A binder for this Rrf2 family transcriptional regulator from an unclassified Treponema has to cope with a surface where acidic and basic side chains lie among a few nonpolar ones, spread over helices, strands and loops. Polar groups give up water when they are covered, so the chemical problem is to repay that cost with well-placed partners. Every structure and binding effect here is predicted; nothing has been measured.

The target, possibly one domain of the full protein: MVSAGTKYGLRFAVELAIRWGEGPIDAASAAKKRGIPESYLRKIASALRKTGLVAADRGQAGGYRLNLPPSSISVLDIYDALETPGSVPAGKPDPVDACWESFERELRERLGGTSLEDIARSFPEGPSDWNI

The starting binder, a 64-residue miniprotein: DELYERRREIFRTFRERLRRRGLWDEDTGSPVASSEDAIEEFATFNRLYAAGDLDGMRALVQAA

Co-folded model of the target and the binder:
């Protein structure tokens, strides 16, 4: 339903939100903390940067930060940045399509109603209970 | 919800206007470092965005 890349992208964005105000965050460090495979990092960072939600530092150290406060970025923002639109069945519209459109609308409303701050608040300060 | 969507649209417009002026750095995803004015505009926009000040955001975008 939701791609692995989108799920990992949300983990990355939430880590930036948890550490909001700490300055730029090393992508590899964030990935290790949130259990994100390194193979996904480049695509996630690139997609989020292109939306303006995330900024990358120039220079050798490299790092990422949110461009907007966590309370102002929704799960829907992350979803739209990373999820590839599904294919649409060929042919004329069918009444069953309205059912799927309704489900999609409800999903989008739910995703848009949850901010990165909402998710970040569910984490304990000092997330040392990540078993790495 | 609807405030959130309006903020997103205004943010997209803001980035596009900076982009047209050559003031948006696609490599960093932020205003170009060479323009203190663009950096200040973005910082002001972010403050208005967080406050939900749609009128302020629109005014800033129009000035950009």
């Amino acid at each position: 339903m939701v791609s692995a890349g989108t799920k990992y992208g949300l983990r990355f964005a939430v880590e930036l939100a948890i550490r909001w105000g700490e300055g730029p965050i090393d992508a590899a460090s964030a990935a290790k903390k949130r259990g994100i495979p390194e193979s996904y990092l480049r695509k996630i960072a690139s997609a989020l940067r292109k939306t303006g939600l995330v900024a990358a530092d120039r220079g050798q150290a490299g790092g990422y930060r949110l461009n907007l406060p966590p309370s102002s970025i929704s799960v829907l923002d992350i979803y739209d940045a990373l999820e590839t639109p599904g294919s649409v069945p060929a042919g004329k519209p069918d009444p069953v399509d309205a059912c799927w459109e309704s489900f999609e609308r409800e999903l989008r409303e739910r995703l848009g109603g949850t901010s990165l701050e909402d998710i970040a608040r569910s984490f304990p300060e000092g997330p040392s209970d990540w078993n790495i | 919800d609807e405030l959130y969507e309006r903020r997103r649209e205004i943010f997209r417009t803001f980035r596009e206007r900076l982009r047209r002026r050559g003031l948006w750095d696609e490599d960093t995803g932020s205003p170009v470092a060479s323009s203190e004015d663009a950096i200040e505009e973005f910082a002001t926009f972010n403050r208005l965005y967080a406050a939900g000040d749609l009128d302020g955001m629109r005014a800033l975008v129009q000035a950009a």

A script chooses the swaps, and each round is compared with the incumbent, the best design so far. The starting binder holds that place at first, although the model cannot dock it with confidence.

## Round 1: E5G+R8K+S30R+F42M

Binder E5 and R8 lie in helix 1, S30 in the following loop and F42 in helix 2, all without assignable contacts. Per the model, binding after E5G+R8K+S30R+F42M moves downward. The variant is not reliably placed either. Glycine can loosen a helix, but nothing singles it out.

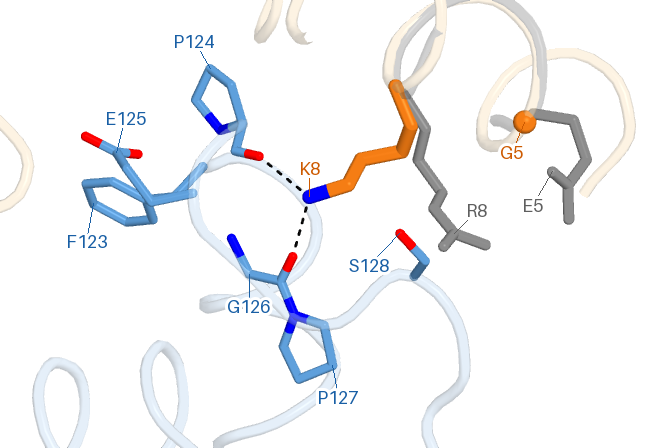
R8K and E5G with target F123 to S128, the old binder laid onto the new pose; old side chains are gray, new ones orange and target residues blue. The close-ups each come from a single predicted structure, whose polar contacts are dashed; only those that persist from model to model count as bonds in the text.

## Round 2: R15M+S30A+F42R+N46H

These swaps remove a charge from helix 1, trim a loop serine and alter F42 and N46 in helix 2, none of which has a known partner. In simulations, the variant is predicted to bind less favorably than the incumbent. Its position remains uncertain, so no contact explains the loss.

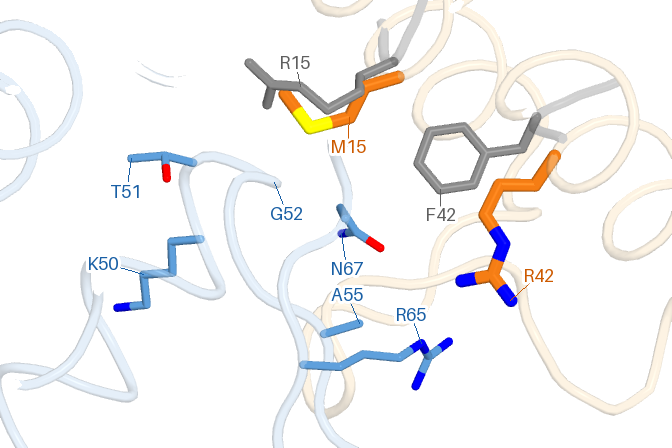
R15M and F42R with target K50, T51, G52, A55, R65 and N67.

## Round 3: R15N

Binder R15, still without defined contacts, becomes a short, neutral amide. Following R15N, the binder is expected to hold the target about as tightly as before. The docking is still unresolved, and the starting sequence stays.

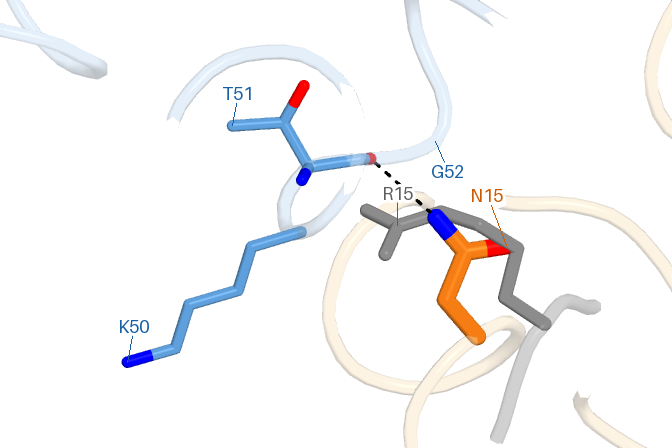
R15N with target K50, T51 and G52.

## Round 4: R15T

The same arginine now becomes a small, branched threonine. Under R15T, predicted affinity hardly moves, and the swap is not kept. With neither design convincingly docked, this says little about what position 15 could do in a settled interface.

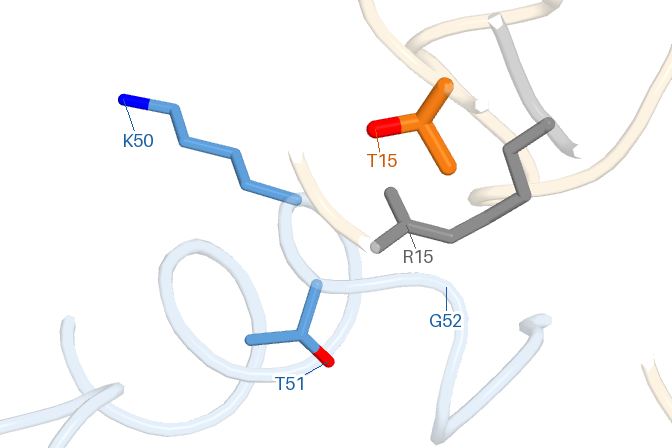
R15T with target K50, T51 and G52.

## Round 5: Y4R+T13Q

Both swaps fall in helix 1, where neither Y4 nor T13 has an identifiable partner. The prediction for Y4R+T13Q is a better binder, and it becomes the incumbent.

A defined complex now appears. Binder R4 forms salt bridges with target D77 and D80, lies against L76 and hydrogen-bonds to its backbone, although it also comes near the positive R108. Q13 makes no lasting contact. Arginine suits this helical patch, with an aliphatic stem for the leucine and a cationic tip for the aspartates. That makes R4 the plausible cause, but the swaps are not tested separately.

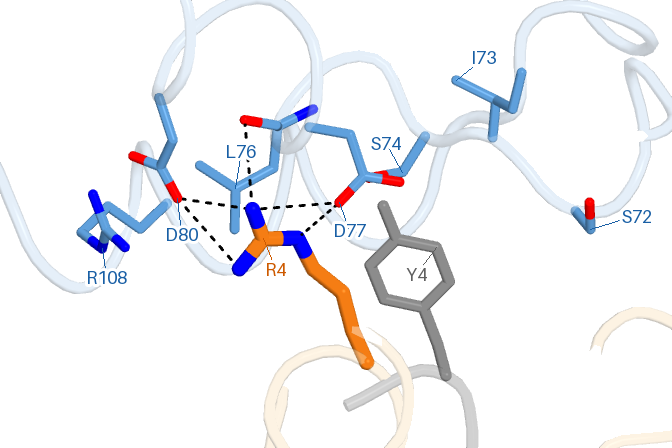
Y4R with target L76, D77, D80, R108 and neighbors.

## Round 6: T28D

Binder T28, in the loop, shares a backbone-to-backbone hydrogen bond with target strand residue A56 and rests against A56 and R58. Per the model, T28D moves binding downward, so threonine stays.

D28 keeps the hydrogen bond and the R58 contact, and even adds a salt bridge to R58, but loses the packing against A56. Binder D25 and D27 also pair with R58, so another carboxylate may add too little to replace threonine's snug fit.

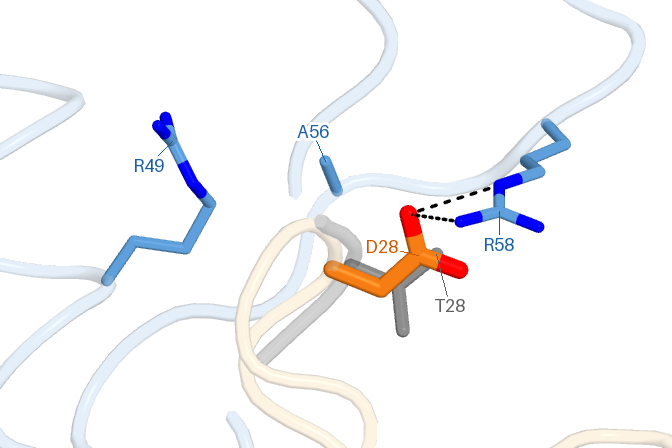
T28D with target R49, A56 and R58.

## Round 7: F11H+D25I

Binder F11 in helix 1 covers target G52 and L68, while D25 in the loop forms a salt bridge with R58. In simulations, F11H+D25I is predicted to bind far less favorably than the incumbent and is dropped.

The model can no longer place the binder. Histidine is a more polar cover for a leucine, and isoleucine cannot pair with arginine; either or both could be responsible.

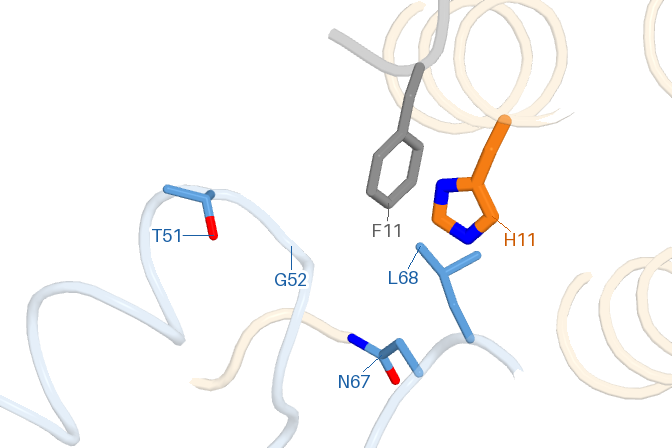
F11H with target T51, G52, N67 and L68.

## Round 8: R4E

This swap reverses the charge of binder R4, which sits against target L76 and bridges to D77 and D80. Following R4E, the binder is predicted to bind much less tightly, and the incumbent stands.

The defined docking disappears. A carboxylate here would face the aspartates, and the nearby target R108 apparently cannot offset that repulsion. As a lone swap, this is good evidence that position 4 matters.

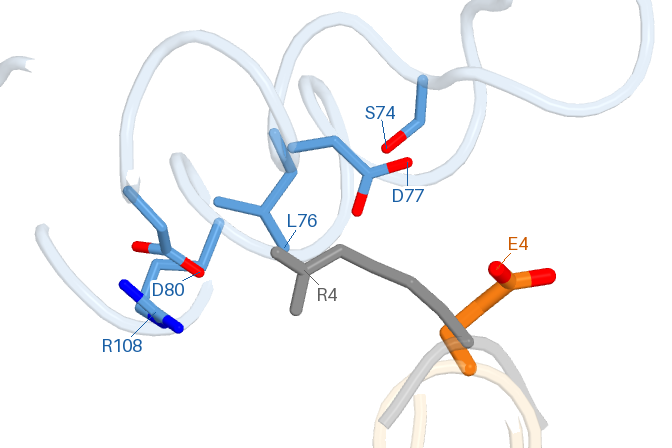
R4E, laid onto the earlier design's pose, with target L76, D77, D80 and R108.

## Round 9: N46A

Binder N46 in helix 2 hydrogen-bonds to the backbone of target N67 and leans on L68. Under N46A, computed affinity rises sharply, giving a new incumbent.

A46 only grazes N67, L68 and P69, and a salt bridge from binder R8 to target D77 is also lost, so the contacts alone do not explain the gain. Alanine favors a helix more than asparagine does, and its small size may let helix 2 settle against this target loop without burying an amide.

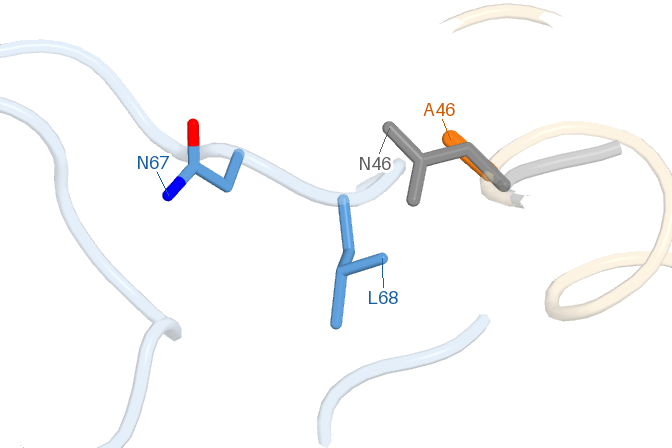
N46A with target N67 and L68.

## Round 10: D37E+I39R+E41A+Q62R

Binder D37, I39 and E41 lie in helix 2 and Q62 in helix 3, none in sustained contact with the target. The modelled result of D37E+I39R+E41A+Q62R is a better binder, and all four swaps carry forward.

The new residues do not engage the target either. The benefit may come through helix stability or the more positive net charge, and cannot be assigned to any one swap.

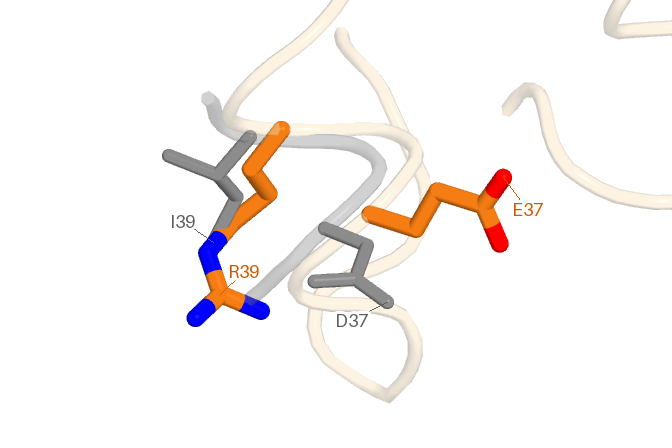
D37E and I39R, with no target residue near enough to draw.

## Round 11: R15M+Y49R

Binder R15 hydrogen-bonds to the backbone of target K50 and T51 and lies over G52; Y49 in helix 2 rests on L68 and S72. Per the model, binding after R15M+Y49R falls steeply, and both swaps are discarded.

M15 keeps the G52 contact but loses the hydrogen bonds. R49 retains tyrosine's neighbors, hydrogen-bonds to the S72 backbone and forms a salt bridge with D77. Meanwhile binder R4 leaves L76 and D77 for target G112, and binder R8 moves against L76. The new arginine may displace R4 from its partner, though the loss at position 15 could matter as much.

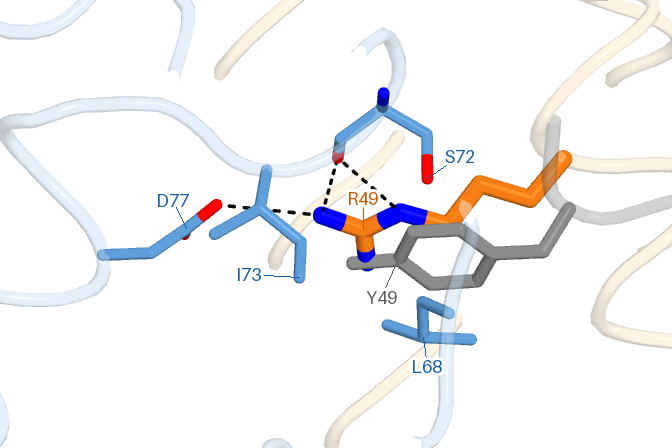
Y49R with target L68, S72, I73 and D77.

## Round 12: R4W

Binder R4, lying along target L76 and D77 and paired with D77 and D80, becomes tryptophan. In simulations, R4W is predicted to bind less favorably than the incumbent, so arginine stays.

The complex survives: W4 touches L76 and G112, while binder R8 and R15 pick up contacts with target D80 and T51. Nonpolar packing apparently recovers only part of what the salt bridges provide.

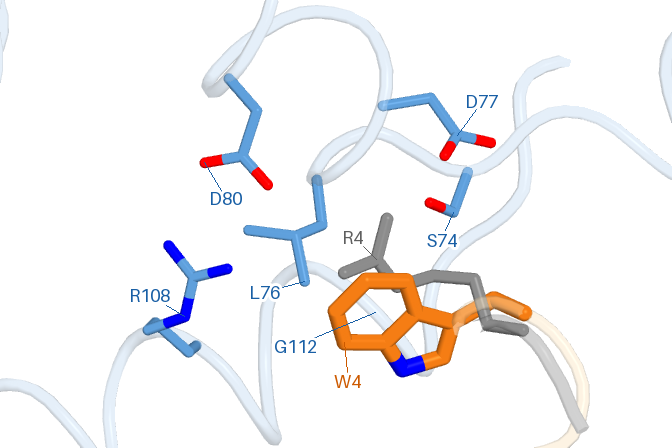
R4W with target L76, D77, D80, R108 and G112.

## Round 13: R4D+R7Q+E26D+A46N

In the incumbent, R4 pairs with the target's aspartates, R7 brushes S72, the backbone of E26 hydrogen-bonds to target R49, and A46 skims N67 to P69. Following R4D+R7Q+E26D+A46N, binding is expected to be far weaker, and the variant is set aside.

No reliable docking remains. An acid at position 4 echoes round 8, and A46N undoes round 9, so both are suspects, although neither is isolated here.

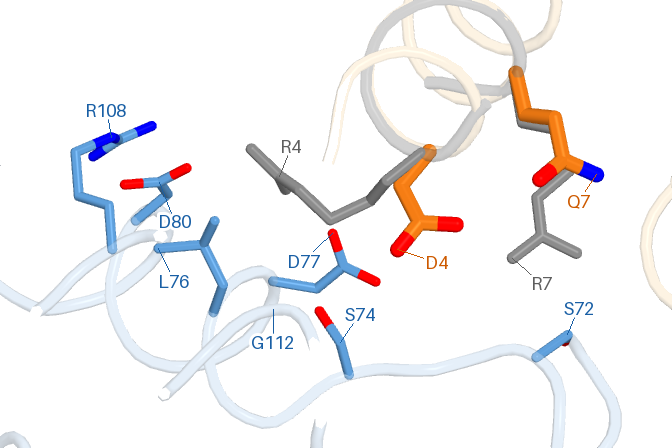
R4D and R7Q, laid onto the earlier design's pose, with target S72, L76, D77, D80 and R108.

## Round 14: R6L+Q13I+E16R+A41F

Binder R6, Q13 and E16 in helix 1 and A41 in helix 2 have no persistent target partners. Under R6L+Q13I+E16R+A41F, predicted affinity drops a long way, leaving the incumbent in place.

The replacements also stay off the target. Elsewhere, binder R7 settles against S72 and R15 against T51, while R4 loses its packing with D77. These small shifts hardly explain so large a loss; the added hydrophobic side chains may disturb the binder's own fold.

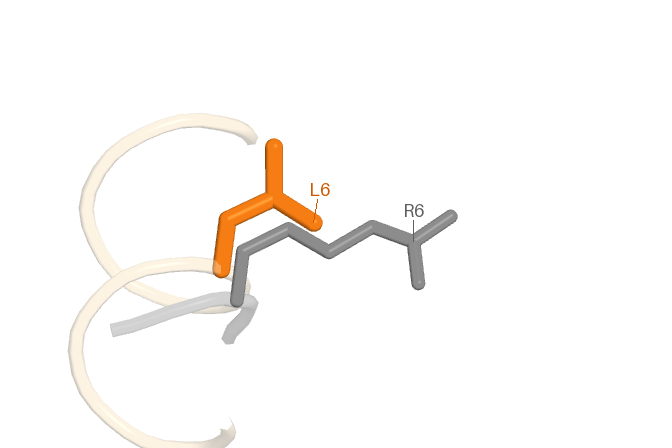
R6L, with no target residue within drawing range.

## Round 15: D27W+S30M+F42Y+A50H

Binder D27 forms a salt bridge with target R58, S30 lightly touches A55, R65 and N67, F42 lies against N67, and A50 sits on P69. The prediction for D27W+S30M+F42Y+A50H is a much poorer binder, which is not kept.

Its placement becomes uncertain. Every swap adds bulk at the interface and one removes a salt bridge, so crowding and lost charge pairing are both plausible.

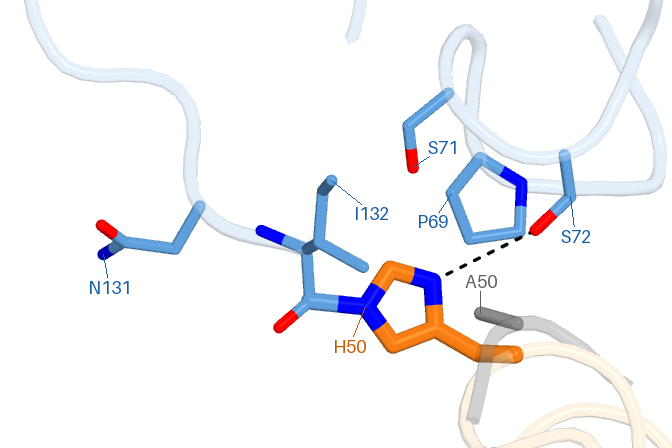
A50H with target P69, S71, S72, N131 and I132.

## Round 16: E36P

Binder E36, early in helix 2, has no regular contact with the target. Per the model, E36P moves binding neither up nor down to any clear degree, and glutamate stays. P36 also lies clear of the target. Proline is often tolerated in a helix's first turn, which may be why it costs little.

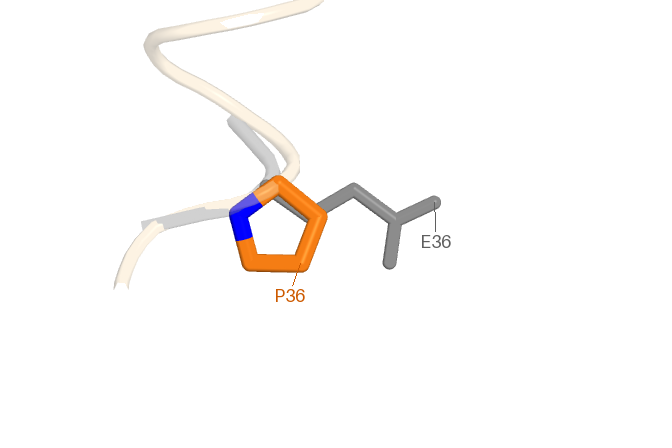
E36P, with no target residue close enough to show.

## Round 17: E26D

Binder E26, in the loop, hydrogen-bonds through its backbone to target R49. In simulations, E26D is expected to bind about as favorably as the incumbent, which is retained. D26 makes only glancing contact with R49, suggesting that this hydrogen bond contributes little and that either acid will serve.

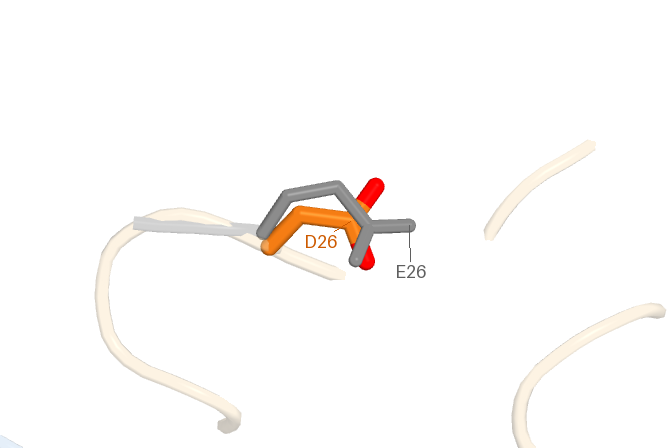
E26D, with no target residue in drawing distance.

## Round 18: R15Y+D27E+F42M+A46N

Binder R15 hydrogen-bonds to the backbone of target K50 and T51, D27 pairs with R58, F42 rests on N67, and A46 just reaches N67 to P69. Following R15Y+D27E+F42M+A46N, the binder is predicted to bind far less tightly, and the swaps are rejected.

The model again fails to settle on a complex. Restoring N46 probably contributes, but the earlier N46 design did dock, so the other swaps may share the blame.

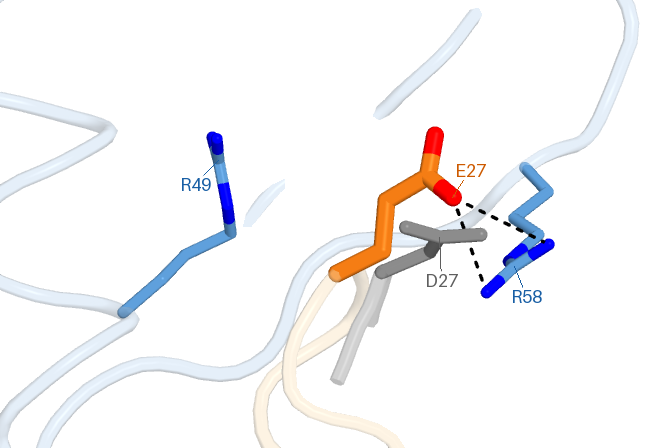
D27E with target R49 and R58.

## What the target wants

The best design is the incumbent from round 10, carrying Y4R+T13Q+D37E+I39R+E41A+N46A+Q62R. It has a confidently modelled interface and is predicted to bind far better than the start.

Its sequence: DELRERRREIFRQFRERLRRRGLWDEDTGSPVASSEEAREAFATFARLYAAGDLDGMRALVRAA

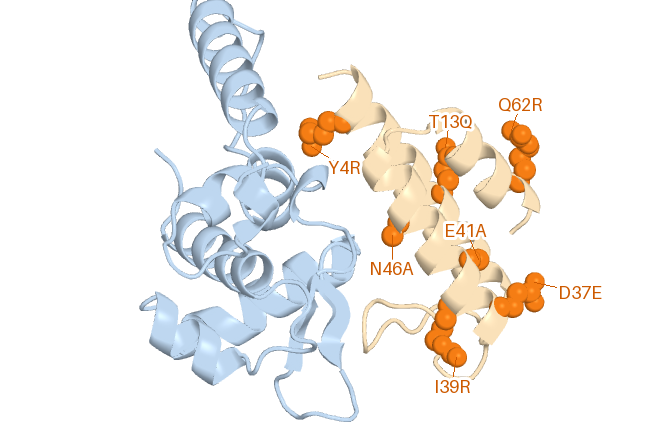
The whole final complex, with the target pale blue, the binder pale orange and side chains that differ from the start as orange spheres.

The best-supported preferences come from lone swaps. The predictions favor arginine at binder position 4, reaching across target L76 to D77 and D80; alanine over asparagine at 46, beside N67 to P69; and threonine over aspartate at 28, against A56 and R58.

The rest of the interface is less directly tested. In helix 1, the model supports an aromatic F11 over target G52 and L68, with R15 donating hydrogen bonds to the K50 and T51 backbone. In the loop, acidic D25 and D27 meet target R58, the G29 backbone hydrogen-bonds to N67, and position 26 accepts either acid. In helix 2, aromatic F42 lies on N67, Y49 on L68 and S72, and the small A50 on P69.

Above all, the predictions disfavor an acid at position 4. Combined swaps also caution against a rival arginine at 49, extra bulk along the loop and helix 2, and new hydrophobic residues away from the interface. An added salt bridge is no guarantee of better predicted binding here, particularly when its target partner is already engaged.